Student: The target is a ClbS/DfsB family four-helix bundle protein from a Chloroflexota bacterium: MNDSDPKSKADVLGAIDSAWTTLVSFFEPLTGAQMTVPTDAAGWSVKDHLVHLAVWLQAVPALVEGRSLAAALGVSEETYREGFDAVNAELHRQTQHIALDDVLRRLRDTHASTRDLLEKMDEQDFFKPFNHFQPASTRTYPIVRWIIGDTAEHYLEHIPWMRAIIESDPG

The starting design is a 75-residue minibinder: MTKEELAKKLGKLLKTPSPPSPEDQAKKMLKLIDEARAAGLTTPAQIIRFIADAQPNTSFEAGKYTDEELEKLVE

The two are predicted to dock like this:
């Protein structure tokens, strides 16, 4: 547990809102070509990074509602058990052909619906053990640690990677 | 086992939702290994458990393994 972990529901929502504003400020001025043409070494465009964020957000409602994270991500339980490299490869295969406008709509809608759900949660729910919500798990750390990792931290982590894509020589 | 070798193995074991970035993952694991050692944790099993708690967004659950099993995963 690091010292930067949110200590209140207000801190969680504030961090998510701040990270979302930063993410939108990054991609909103970009052209469609900038978001779709250049790729990183793994072959991911900015669009691919954005849809990846949108899909992983879907795990957050599933987590707090006691539903399967694999099902929420759209992968098999087998793929989920193999690990997140396998999950991400399958998600990329499923999403790489989605049109940019659909990706952006999905990202905005999924962020909004996830934010709405978190706002309606009781303060203490954020600090209950992970396995209160996912009884088969051995994890006892407060569920807020997963929530912030898949929201604010995840948004911010991808920004430098996406910036590097658009600043590289496309040729 | 060197810190760099351990960091590489832990990076593969403790993947997060972020896309593969072996360099970034290795740097993150090196930092977390240093933090575990500063907290007095010295065995691979102790370090694995510390890092699994510090980086929760993974499919890997250290709690499902004995210390011996954990150490075999990084041999």
């Amino acid at each position: 547990m690091n010292d930067s972990d949110p200590k209140s529901k207000a801190d969680v929502l504030g961090a998510i809102d701040s990270a979302w504003t930063t993410l939108v400020s990054f991609f909103e001025p970009l052209t469609g070509a900038q978001m779709t043409v250049p790729t990183d070494a793994a072959g991911w465009s900015v669009k691919d990074h954005l849809v990846h964020l949108a899909v992983w957000l879907q795990a957050v409602p599933a987590l707090v509602e006691g539903r399967s994270l694999a099902a929420a991500l759209g992968v098999s339980e087998e793929t989920y058990r193999e690990g997140f490299d396998a999950v991400n490869a399958e998600l990329h295969r499923q999403t790489q052909h989605i049109a940019l406008d659909d990706v952006l709509r999905r990202l905005r809608d999924t962020h909004a619906s996830t934010r709405d759900l978190l706002e309606k949660m009781d303060e203490q729910d954020f600090f209950k053990p992970f396995n209160h919500f996912q009884p088969a798990s051995t994890r006892t750390y407060p569920i807020v640690r997963w929530i912030i990792g898949d929201t604010a931290e995840h948004y911010l982590e991808h920004i430098p990677w996406m910036r590097a894509i658009i600043e590289s020589d496309p040729g | 086992m060197t810190k760099e070798e351990l960091a590489k193995k832990l990076g593969k074991l403790l993947k997060t939702p972020s896309p593969p970035s072996p360099e970034d993952q290795a740097k993150k694991m090196l930092k977390l290994i240093d933090e575990a050692r500063a907290a007095g944790l010295t065995t691979p099993a102790q370090i694995i458990r510390f890092i699994a708690d510090a980086q929760p967004n993974t499919s890997f659950e250290a709690g499902k393994y004995t210390d011996e099993e954990l150490e075999k995963l990084v041999e």

How does it sit?

Tutor: All structures and binding effects here are computed, not measured. The binder makes contact mainly through two loops. In one, K15 pairs with target D85, P17 lies against target W56 and F84, and S18 and P19 reach target W161. The other, from P56 to K64, runs along target S137 to Y141, R145, W146 and Y80.

Student: What does changing the binder by K15R+P17H do?

Tutor: Predicted binding is stronger, making this the current lead. R15 keeps the salt bridge to target D85. H17 retains proline's contacts, reaches target H154, and hydrogen-bonds to D150 and the G149 backbone. That reach may explain the gain, though the changes come together.

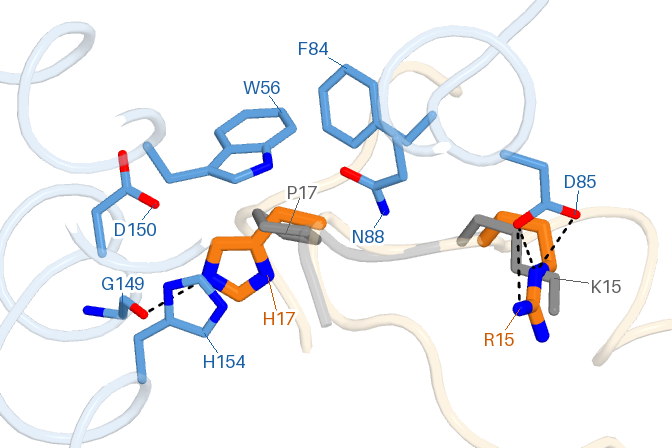
K15R+P17H near target W56, D85, D150 and H154, with old side chains gray, new ones orange and target residues blue. Throughout, dashed lines are the polar contacts of just the one model drawn; the text counts only contacts that most of the models share.

Student: How about N57F?

Tutor: It weakens predicted binding. This loop asparagine hydrogen-bonds to the backbone of target W146. Phenylalanine still packs there and reaches target D150, but its ring cannot make that bond, and binder H17 loses its hold on D150.

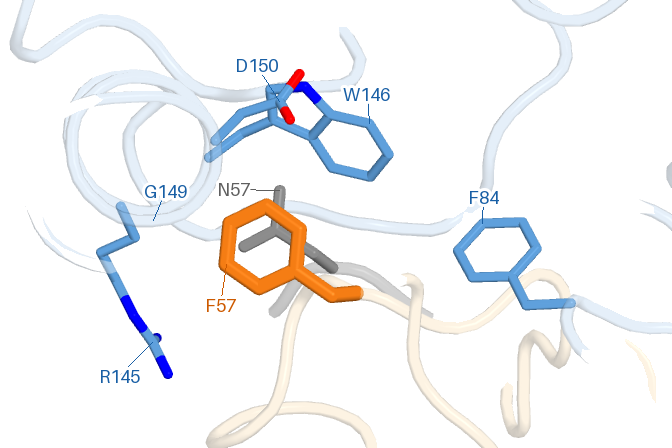
N57F beside target W146, G149 and D150.

Student: And H17P+P19G?

Tutor: Predicted binding is about the same, so the lead stays. Proline at 17 gives up target G149, D150 and H154. Glycine at 19 trades packing on target W44 and H158 for a backbone hydrogen bond to H158. A loss and a gain may be cancelling.

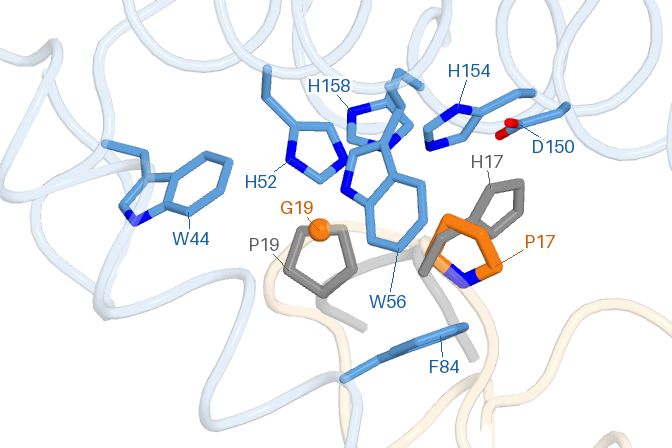
H17P+P19G among target W44, W56, H154 and H158.

Student: What happens with D24E+F60D?

Tutor: Binding is predicted to be far weaker, and the binder cannot be placed reliably. D24, in its second helix, had no consistent contact, while F60 bonded to target R139 through its backbone. Swapping a ring for a charge might unsettle that loop, but neither change can be singled out.

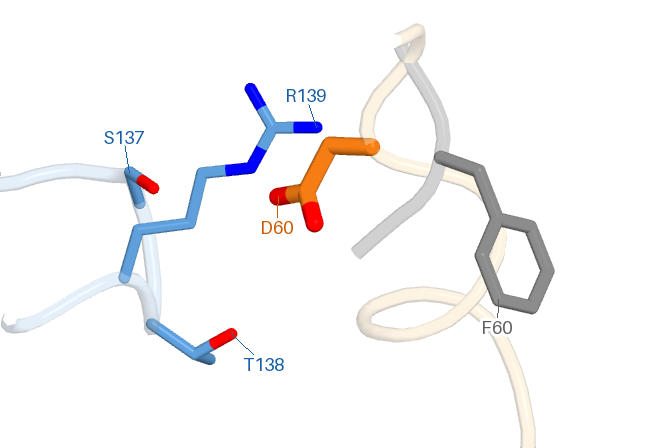
F60D near target S137, T138 and R139.

Student: What about P56R+S59M?

Tutor: The prediction is much weaker binding. Arginine forms salt bridges with target D5 and E153 but loses proline's packing and backbone bond to Y141. Methionine spreads from target F84 onto Y80 and G83. The added contacts apparently fail to compensate for disturbing this loop.

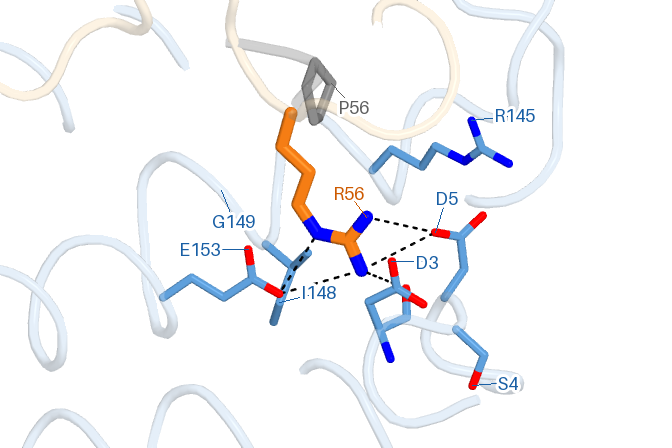
P56R near target D5, R145 and E153.

Student: And D53S+N57T?

Tutor: This pair gives weaker predicted binding. S53, in the binder's third helix, keeps the backbone bond to target R145 and adds a side-chain one. Threonine packs where asparagine did but misses the target W146 backbone, perhaps because it is shorter.

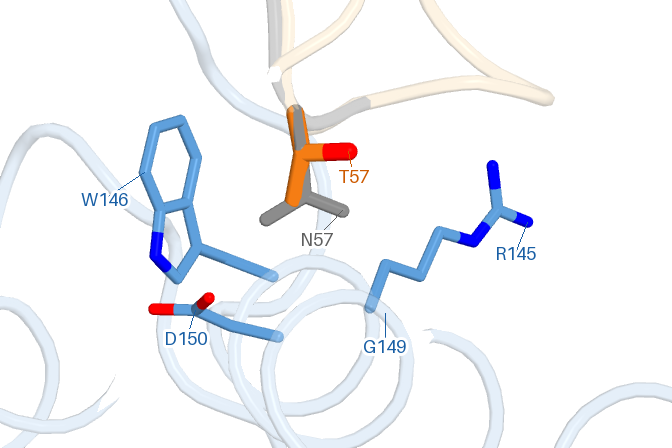
N57T beside target R145, W146 and G149.

Student: How does T16D+N57A fare?

Tutor: Predicted binding weakens. T16 only grazed target F84 and N88, and aspartate puts a negative charge near target E157. Alanine loses the bond to target W146 and the contact with G149. Either change could hurt, but all three replacements of N57 lose that same bond.

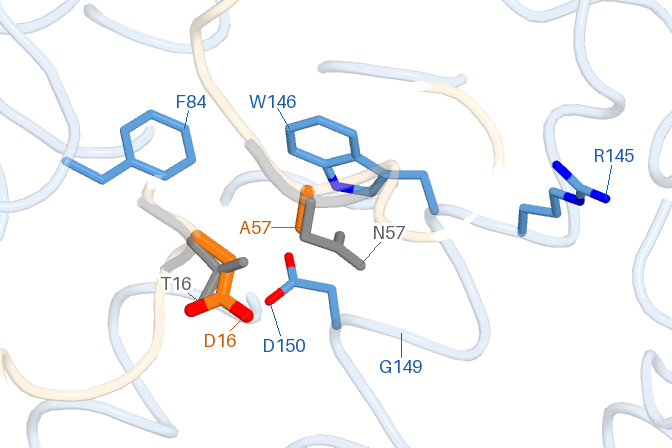
T16D+N57A with target F84, W146 and G149.

Student: What does S18L do?

Tutor: Binding comes out weaker in the prediction. Serine hydrogen-bonds to target E157 while touching W161. Leucine packs against both, plus H154, but offers the carboxylate no hydroxyl, and binder H17 loses target D150. A small polar residue seems to suit this spot.

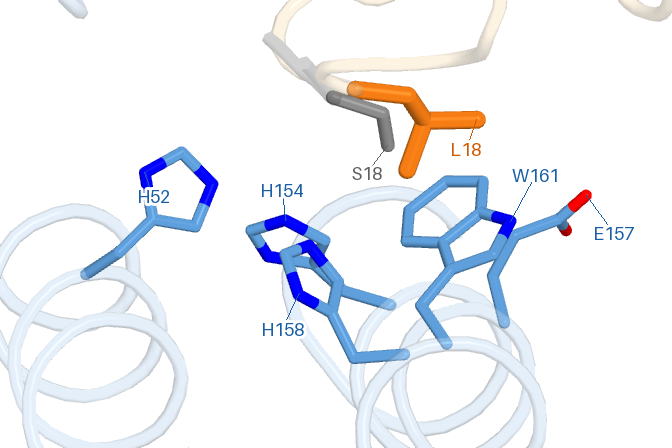
S18L near target H154, E157 and W161.

Student: And D24S?

Tutor: Predicted binding is essentially unchanged, and the lead stays. Aspartate had no lasting contact and serine only brushes target W161, so little is at stake in this design.

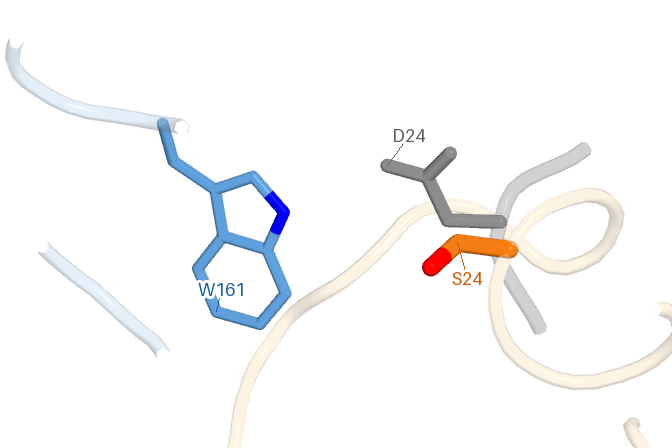
D24S near target W161.

Student: What about R15K+P56R?

Tutor: Weaker binding is predicted. Lysine preserves the salt bridge to target D85. R56 again pairs with target D5 and E153, but sits near the like-charged R145 and lacks the backbone bond to Y141. Both designs with R56 lose that bond, which suggests proline fits better, though neither isolates it.

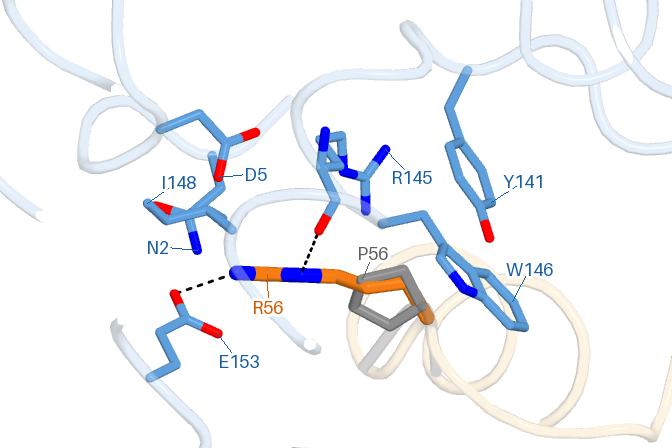
P56R among target D5, Y141, R145 and E153.

Student: And R15P+K64T?

Tutor: This step strengthens predicted binding and becomes the current lead. P15 touches target D85 without a salt bridge, and position 64 skims target T138 as before. Binder S59 gains packing on target Y80 and a bond to its backbone, while H17 loses its bond to target D150. Proline may stiffen the loop usefully, but the credit cannot be divided.

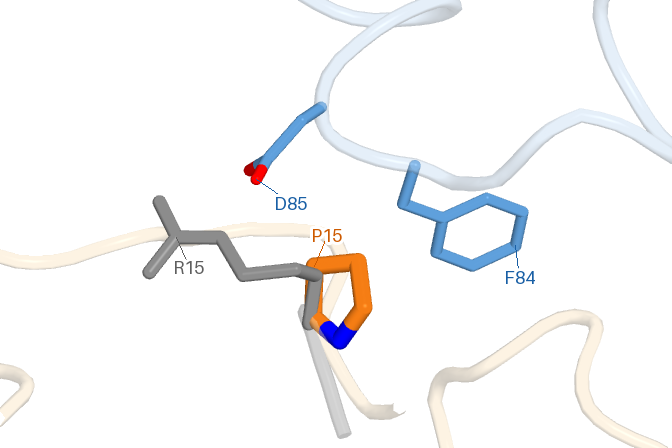
R15P beside target F84 and D85.

Student: What does P19A do?

Tutor: Predicted binding is far stronger, and the change is carried forward. In the preceding lead, proline only grazed target N88 and W161. Alanine packs on target W44 and N88, and neighbouring S18 gains a backbone bond to target H158. Removing the ring probably lets the loop settle closer.

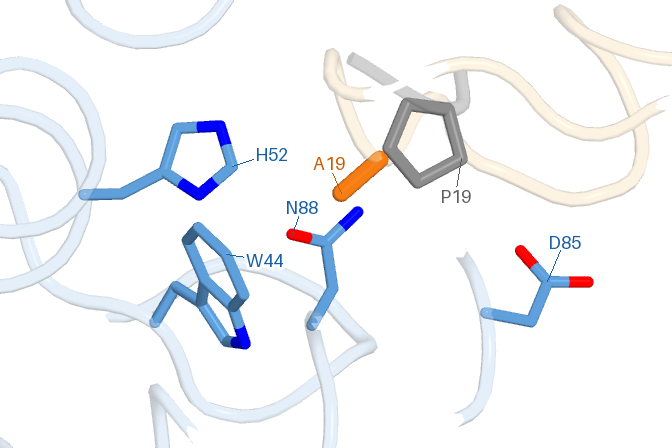
P19A near target W44, H52 and N88.

Student: And H17P by itself?

Tutor: Now predicted binding is far weaker. Proline keeps its packing on target W56 and F84 but loses D150, H154 and the hydrogen bonds to W56 and G149. Binder A19 also leaves target N88. This isolates histidine's value in the current lead; the earlier neutral result had glycine at 19 and a different background.

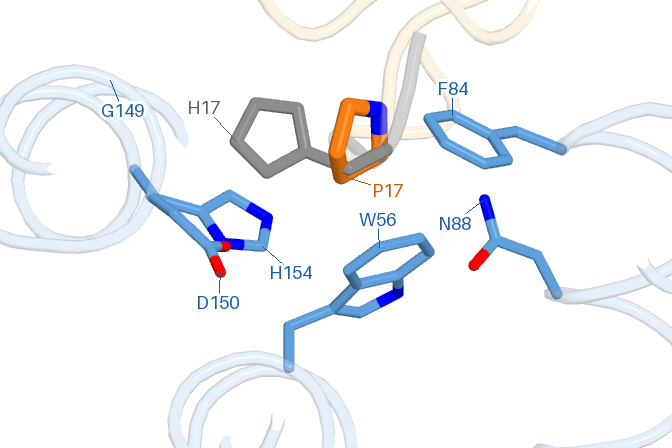
H17P among target W56, F84, G149, D150 and H154.

Student: How about A19G+F60I?

Tutor: The pair greatly weakens predicted binding. Without a methyl group, position 19 loses target W44 and hardly meets N88. I60 makes a backbone bond to target R139, which F60 only brushed, but binder S59 loses target Y80. Both loops suffer, so either change could be responsible.

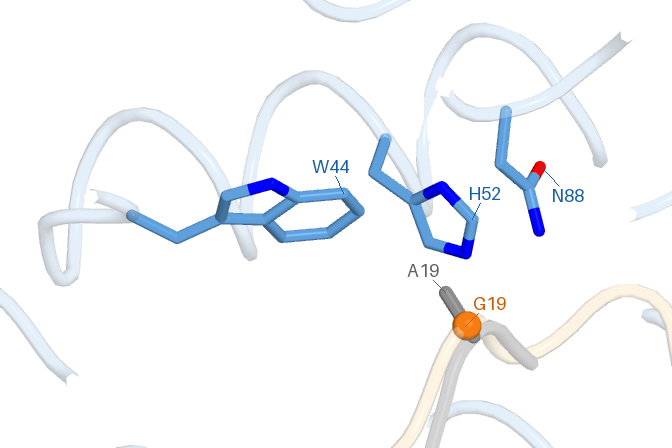
A19G near target W44, H52 and N88.

Student: What about T64I?

Tutor: Much weaker binding is predicted. Both residues only skim target T138, so local contacts do not explain it. In the other loop, A19 loses target W44 and N88, and H17 loses D150, hinting at a shift in how the binder sits.

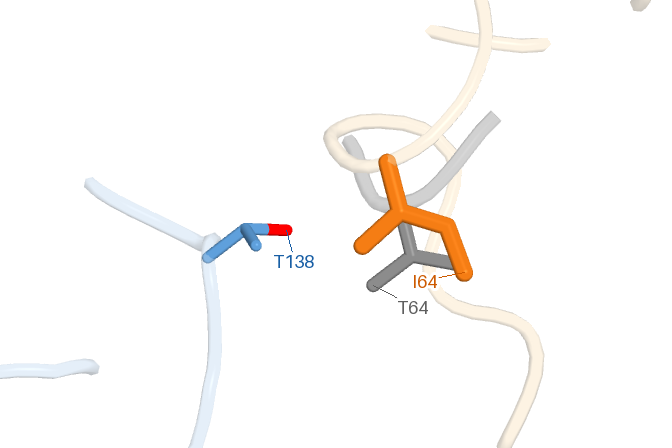
T64I near target T138.

Student: And S59I?

Tutor: It leaves predicted binding weaker. Isoleucine packs on target Y80 and F84 as serine does, but has no hydroxyl to bond with the Y80 backbone, which is the likely cost.

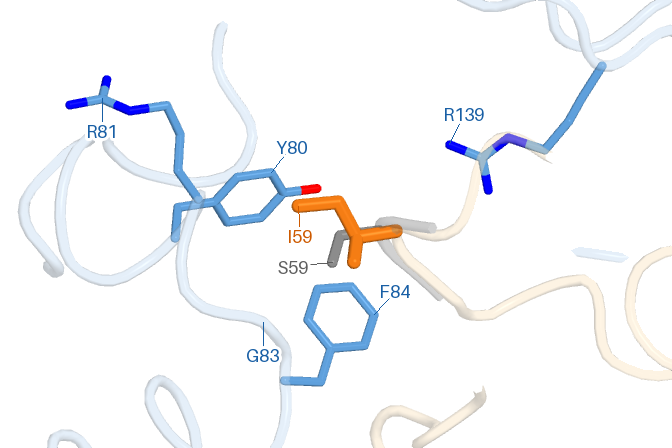
S59I beside target Y80, G83 and F84.

Student: Which design is best overall?

Tutor: The one carrying K15P+P17H+P19A+K64T, with a confidently modelled interface and far stronger predicted binding than the start: MTKEELAKKLGKLLPTHSAPSPEDQAKKMLKLIDEARAAGLTTPAQIIRFIADAQPNTSFEAGTYTDEELEKLVE

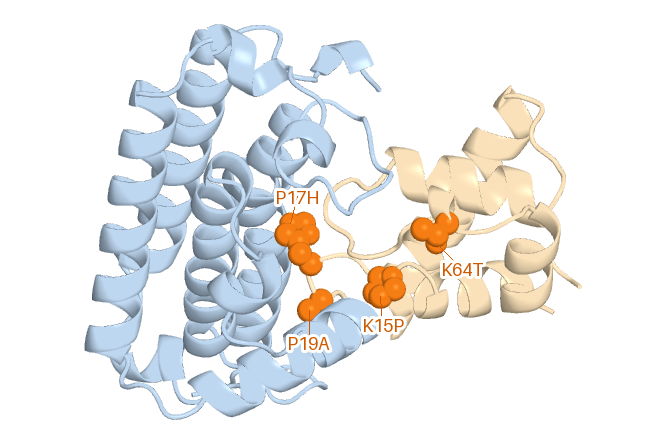
The whole final complex, with the target pale blue, the binder pale orange and side chains that differ from the start as orange spheres.

Student: So what does this target want from a binder?

Tutor: The predictions favor two closely fitting loops. In the first, they favor histidine at 17, spanning target W56 and F84 to G149, D150 and H154; serine at 18, bonding to target E157; and alanine at 19, against target W44 and N88. Proline works at 15, so a salt bridge to target D85 appears dispensable.

In the second, they favor proline at 56 against target Y141 and R145, asparagine at 57 and serine at 59 for the target's W146 and Y80 backbones, and threonine over isoleucine at 64. Binder D53 and E61 keep their bonds to target R145 and S137 to R139.

They argue against larger hydrophobic side chains at 18, 57 and 59, where packing does not seem to repay a lost hydrogen bond. Less certainly, since these changes only appear in pairs, they discourage arginine at 56, aspartate at 16 and replacing F60.